A minibinder for an Alcaligenaceae DUF192 domain-containing protein

The site on this DUF192 domain-containing protein from Alcaligenaceae mixed aromatic and sulfur-containing side chains on strands with polar and acidic ones in loops. A binder had to cover the greasy groups without leaving their polar neighbours short of hydrogen bonds.

Target sequence, possibly one domain of the protein: MALVLCLAPLTSHAQAMLLPTAQLKIGTHTIQAEVAATDASRSYGLMNRASLPANHGMLFVFDNVGMPCFWMKNTPLPLSIAFMDTSGRIVNIADMQPHSLDTHCPAGPITYALEMEQGWFKHHQVKAGSVVTNLP

Starting binder, 64 residues: MEIVLIYEEYKALLKFILKNYPKDSAEYRNAKKMAKNLKKLIKKIGEENVEELKKYRFYIIGPL

Predicted structure:
Amino acid sequence: MALVLCLAPLTSHAQAMLLPTAQLKIGTHTIQAEVAATDASRSYGLMNRASLPANHGMLFVFDNVGMPCFWMKNTPLPLSIAFMDTSGRIVNIADMQPHSLDTHCPAGPITYALEMEQGWFKHHQVKAGSVVTNLP
Amino acid sequence: MEIVLIYEEYKALLKFILKNYPKDSAEYRNAKKMAKNLKKLIKKIGEENVEELKKYRFYIIGPL
């Protein structure tokens, strides 16, 4: 990247990490998701993000089937997390409080987690058992 | 920071925290919640199938 352009004295809030995106589908609904598939991107998540565009989220992709527990440290945006098994079936959904150190865990083994703005799943009638497709 | 544990390490960590941390700490509260979640999973899969947990990885994303 042209850090030469960053010779300017201005404080920049440019994203420190560029993530690929994926277009996911749940029934008739389409989601644009930033894909966090590395230790660093998963750990950073949506920290310091003040807002998301409509129907945008973050898809966490894990290297192994497992039980990841998430928290909202330095995350001001109210989010919900949908935990999904390898087939894309939602195991459970949890609402998370901004800046909370409380963890949220899947109810069973998963490979994917999808964070959306809180309320998005409920408003679109997405619940445990719903299937997310077009997963990487 | 992301911490990735195998089942035995996860159990040991939770047990250690529940034994040694103050009960009013965030660490204790989270460990109790994680232990309860693990207990529910074991009940769901059945005690005879606990060896399957060795295939899983237990991620802790953020401070415990």

All structures and binding effects here came from computation, not measurement.

The first mutant was Y10F+N37A, in the binder's first and second helices. The start had no reliable pose, so the old contacts were unknown. Given these changes, the binder was predicted to bind better, and it became the working design. Phe10 and Ala37 both met target Met67, and Ala37 also reached Cys105. Shedding polar groups probably suited this sulfur-rich patch, though neither change was tested alone.

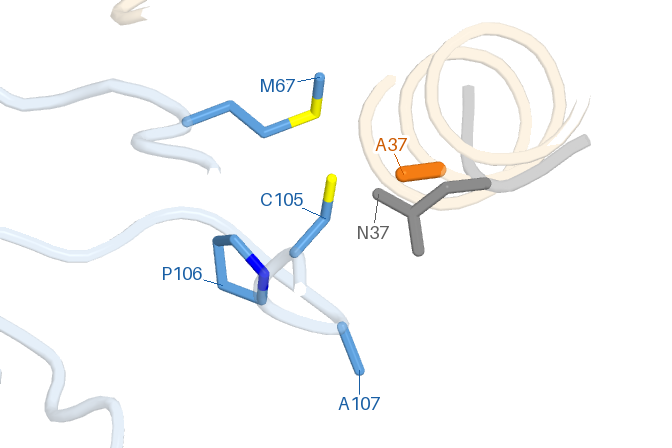
N37A beside target Met67 and Cys105, with the old side chain gray, the new one orange and target residues blue. Here and below, any dashes link polar atoms that lie close in one sampled model; some don't hold up in repeat predictions, and the text doesn't count them.

M34V+L41I+I61A altered binder Met34, which lay on target Cys69, and Leu41, on target Met67, Gly108 and Pro109. Ile61, in the binder's second strand, touched target Phe70 and hydrogen-bonded to Cys69 and Trp71. Predicted recognition deteriorated sharply. No dependable pose remained, perhaps because branching near the backbone strained the helix while alanine covered too little.

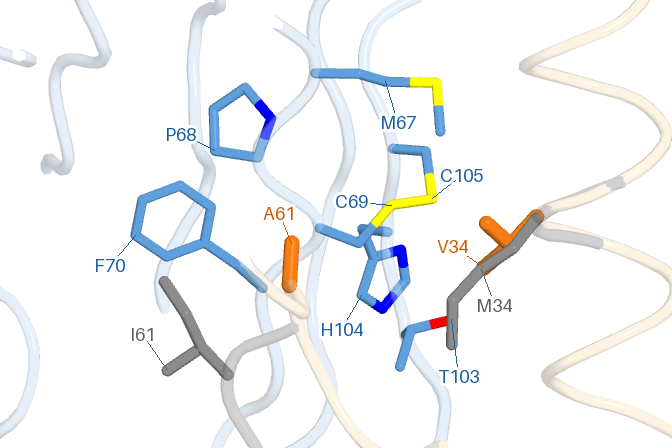
I61A and M34V, laid onto the earlier pose, near target Cys69 and Phe70.

I6T+L41F+E48G changed the same Leu41 and two binder loop residues without lasting target contacts. With these in place, the binder was expected to bind far better, and all three were carried forward. Phe41 kept leucine's partners and added target Gly66, while binder Tyr59 gained a hydrogen bond to the target's Asn64 backbone. The broader ring plausibly fitted the flat glycine surfaces, though the loop changes may have contributed.

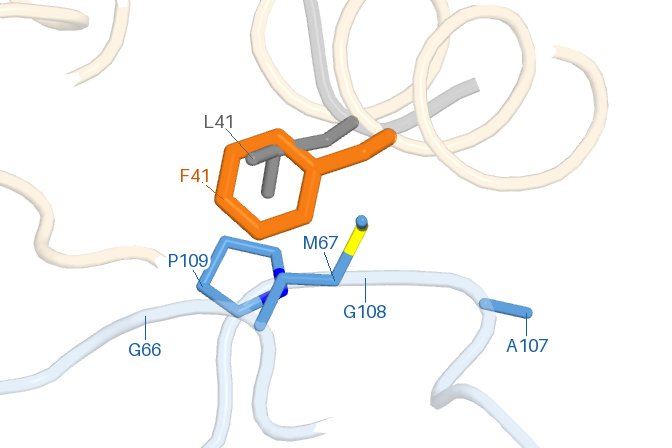
L41F among target Gly66, Met67, Gly108 and Pro109.

R57V+G62F fell in the binder's second strand. Arg57 rested on target Asn64 and paired backbones with Val65 and Met67, while Gly62 grazed target Trp71. Once changed, the design became a much weaker binder in the model. It could not be placed reliably, so contacts offered no explanation.

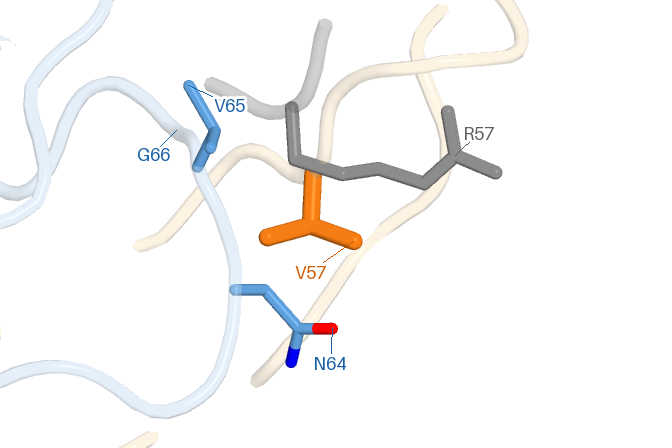
R57V beside target Asn64, Val65 and Gly66.

R57K+Y59E+I61Y changed Arg57 and two strand neighbours. Binder Tyr59 lay on target Phe62 and Pro68 and paired backbones with Met67 and Cys69, while Ile61 touched target Phe62 and Phe70. Computed affinity fell steeply. The pose shifted, the strand lost its pairing with target Met67 and Cys69, and Glu59 sat near target Asp63. Charge repulsion and the bulk of binder Tyr61 may have displaced the strand.

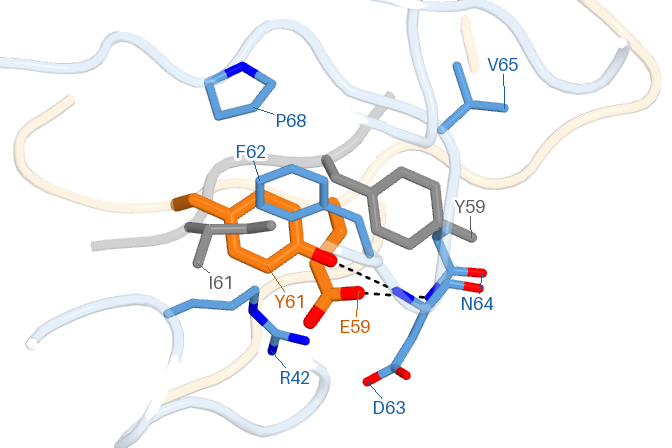
I61Y and Y59E near target Phe62, Asp63 and Asn64, with the old binder laid onto the new pose.

R57Q+I61V replaced the binder side chains resting on target Asn64 and on Phe62 and Phe70, respectively. The computed change in binding was a large decrease. No trustworthy pose emerged. Valine may have been too short for the aromatic pair, but losing arginine could equally have mattered.

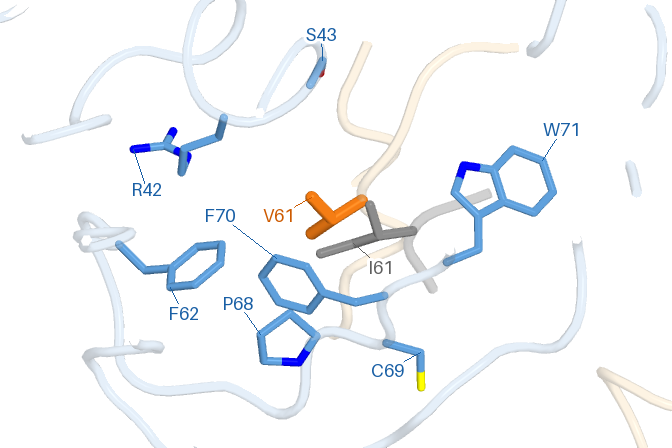
I61V near target Phe62, Cys69 and Phe70.

K44V+L64Q replaced binder Lys44, which leaned from the second helix onto target Gly108, and Leu64, which had no regular partner. Given this pair, the binder was predicted to bind better, and it became the working design. Val44 only brushed target Ala107 to Pro109, but binder Met34 reached target Trp71 and binder Tyr59 added a hydrogen bond to target Asn64. The benefit therefore seemed indirect.

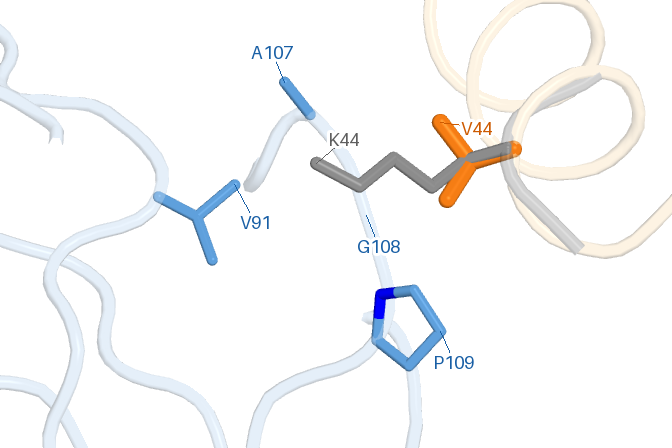
K44V beside target Ala107, Gly108 and Pro109.

In E2Q+Y56L+Y59F, the binder's old Glu2 had formed a salt bridge with target Arg42. Tyr56 had covered target Val65, Gly66 and Pro109, and Tyr59 had hydrogen-bonded to target Asp63 and Asn64. Modelled recognition deteriorated greatly. Gln2 made hydrogen bonds in place of the salt bridge, Leu56 missed target Gly66, and Phe59 kept the backbone pairing but lost tyrosine's other hydrogen bonds. Any of these losses could have been responsible.

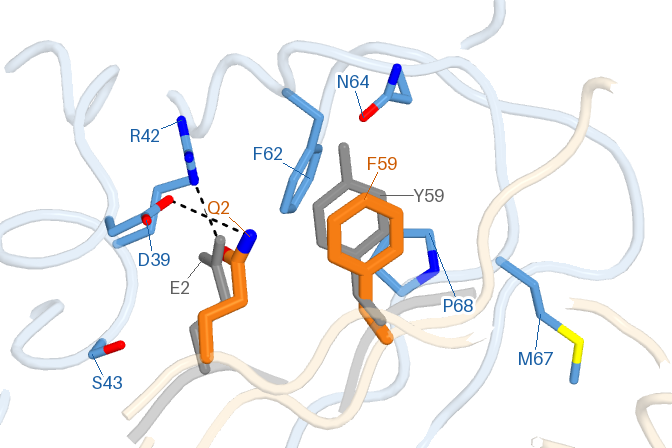
Y59F and E2Q with target Asp39, Arg42, Phe62 and Asn64.

K33E+M34G changed binder Lys33, salt-bridged to target Asp102, and Met34, nestled among target Cys69, Trp71, Thr103 and Cys105. With both in place, the binder was expected to bind far worse. Glu33 touched target Thr103 without a salt bridge, Gly34 hardly reached the target, and binder Asn30 lost contacts along the Asp102 loop. Reversing a charge and removing a side chain probably loosened this end of the helix.

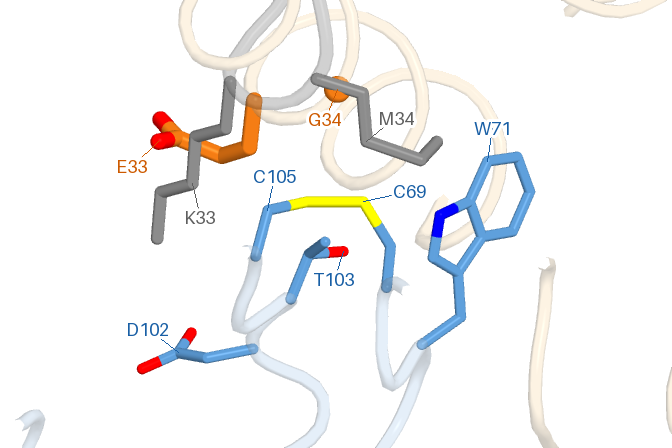
M34G and K33E near target Cys69, Trp71, Asp102 and Thr103.

R57F+Y59R exchanged two binder residues whose backbones paired with target Val65, Met67 and Cys69. Once they were swapped, the design became a weaker binder by prediction. The pairing survived, and Arg59 formed a salt bridge with target Asp63 but also approached target Arg42. That repulsion may have offset the bridge, and binder Ala37 also left target Met67.

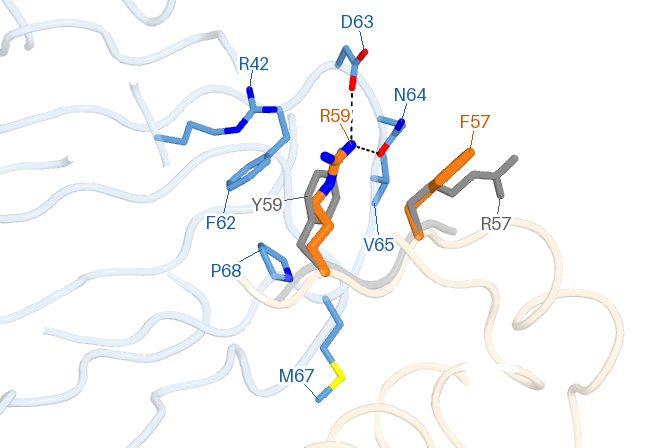
Y59R and R57F with target Arg42, Asp63 and Asn64.

A37Q+Y59L changed binder Ala37, which sat against target Met67 and Cys105, and Tyr59, on target Phe62 and Pro68. Predicted affinity fell a long way. Gln37 gained contacts, including target Pro106 and Ala107, while Leu59 kept its packing but made no hydrogen bonds to target Asp63 or Asn64. Those missing bonds, or crowding by glutamine, may have outweighed the extra contact.

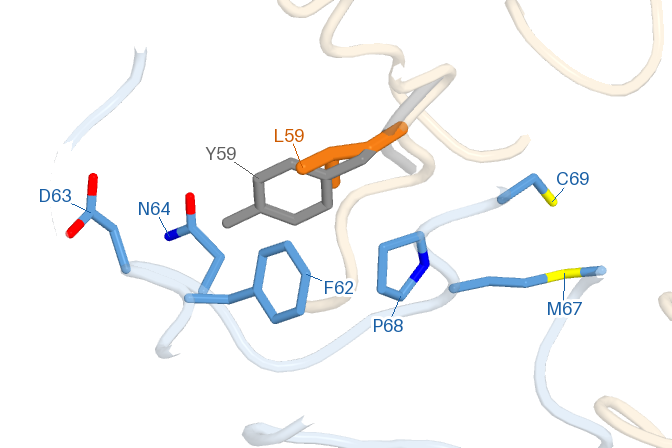
Y59L beside target Phe62, Asp63, Asn64 and Pro68.

M1S+I45R replaced binder Met1, whose backbone hydrogen-bonded to target Ser43, and Ile45, which touched target Pro109. The computed effect on binding was a large decrease, with no credible pose. Since serine could offer the same backbone bond, placing a charge against the nonpolar proline seemed the likelier cause.

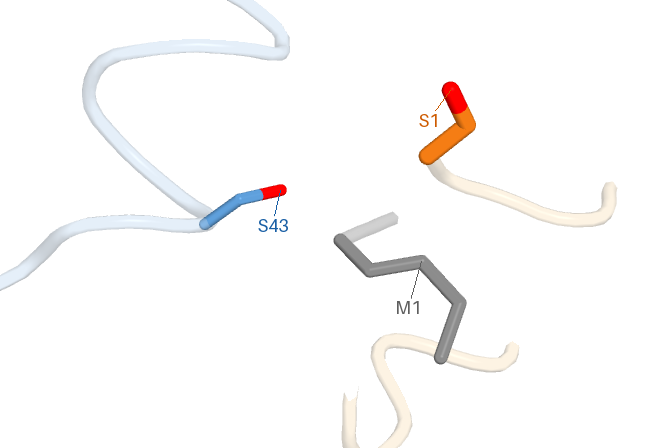
M1S beside target Ser43.

V44I+R57M+F58D altered the binder's lightly engaged Val44, Arg57 on target Asn64, and Phe58 on target Met67. Given these changes, the binder was predicted to bind far worse. Its placement became uncertain. Aspartate against methionine was a plausible culprit, because burying a charge is costly, but it was not tested separately.

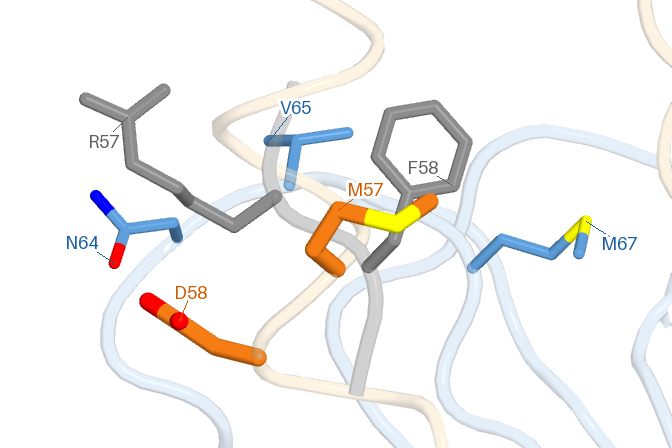
R57M and F58D, laid onto the earlier pose, near target Asn64, Val65 and Met67.

F41L+V44K restored two starting residues where binder Phe41 covered, and Val44 skimmed, target Gly108 and Pro109. Predicted recognition deteriorated severely. Leu41 missed target Gly66, and the links from binder Met34 to target Trp71 and from binder Tyr59 to the target's Asn64 side chain disappeared. This suggested that the pair had contributed to the earlier gains, without separating their shares.

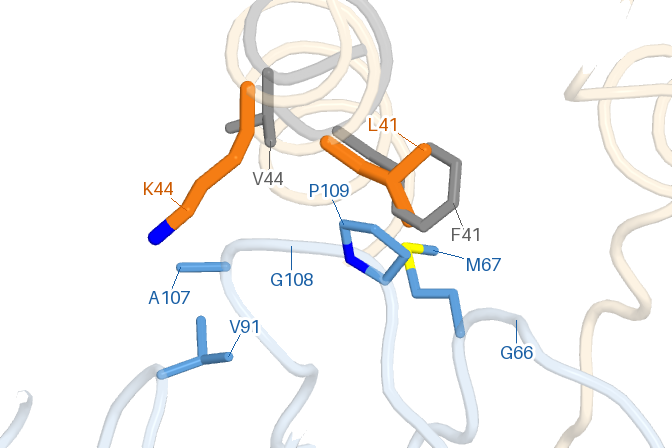
F41L and V44K near target Gly66, Met67, Gly108 and Pro109.

F41H+Y59L replaced two binder rings, one lying on target Met67 and Pro109 and the other on Phe62 and Pro68. With both changes in place, the binder was expected to bind far worse. No convincing pose was found. Histidine may have been too polar for its patch, and leucine lacked tyrosine's hydroxyl.

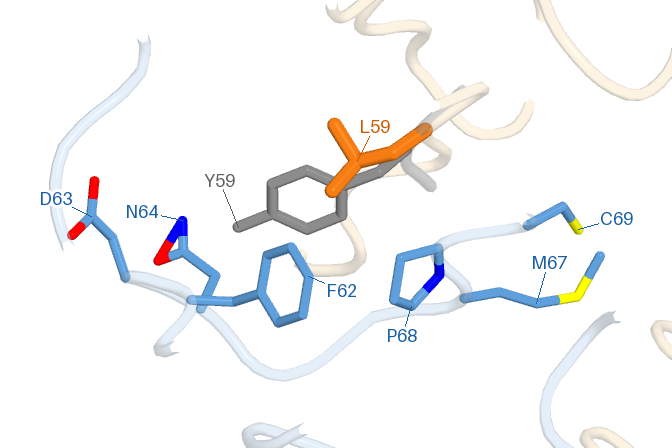
Y59L with target Phe62, Asn64 and Pro68.

K40Y+Y59R+I60F changed binder Tyr59 along with Lys40, which grazed target Ala107, and Ile60, which rested on target Trp71. Once these were introduced, the modelled design became a much weaker binder. Tyr40 settled on target Ala107, but Arg59 again neared target Arg42, and binder positions 30, 34 and 60 all lost target Trp71. Repulsion and an uncovered tryptophan probably both counted.

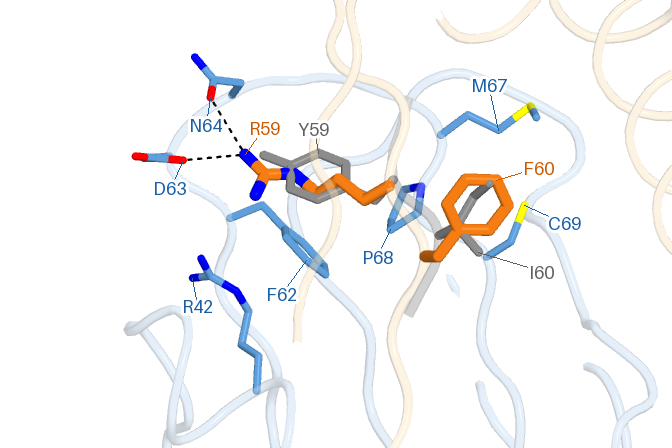
Y59R and I60F near target Arg42, Asp63 and Cys69.

The best design was the seventh mutant, carrying I6T+Y10F+N37A+L41F+K44V+E48G+L64Q. It had a confidently modelled interface and was predicted to bind far better than the start.

Final binder: MEIVLTYEEFKALLKFILKNYPKDSAEYRNAKKMAKALKKFIKVIGEGNVEELKKYRFYIIGPQ

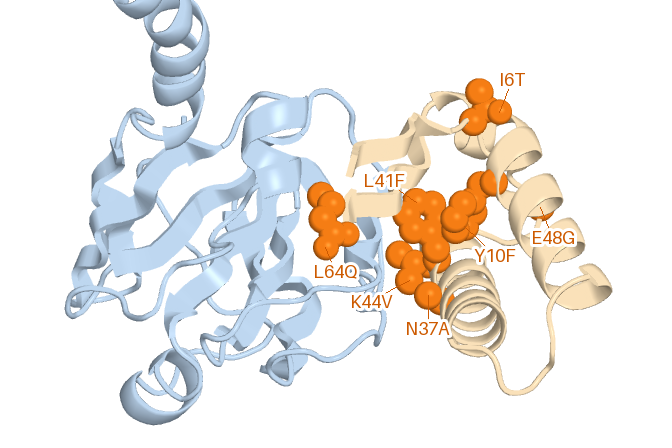
The whole final complex, with the target pale blue, the binder pale orange and side chains that differ from the start as orange spheres.

The predictions favored a binder strand, Arg57 to Ile61, paired with the target backbone from Val65 to Trp71. At binder position 59 they favored tyrosine, offering a ring for target Phe62 and Pro68 and hydrogen bonds for Asp63 and Asn64. Binder Ile60 covered target Trp71, and Ile61 met target Phe62 and Phe70. Around target Met67 and Pro109, they favored a largely nonpolar binder face of aromatic Phe10, Phe41, Tyr56 and Phe58, small Ala37, and aliphatic Val44 and Ile45. Binder Met34 lay between target Trp71 and Cys105, while binder Glu2 and Lys33 supplied opposite charges for target Arg42 and Asp102.

The predictions disfavored mutants that put charges on the nonpolar face, broke those salt bridges, shrank binder Met34 or Phe41, or replaced binder Arg57, Tyr59 or Ile61. Every mutant combined changes, so each preference at a single position remained an inference.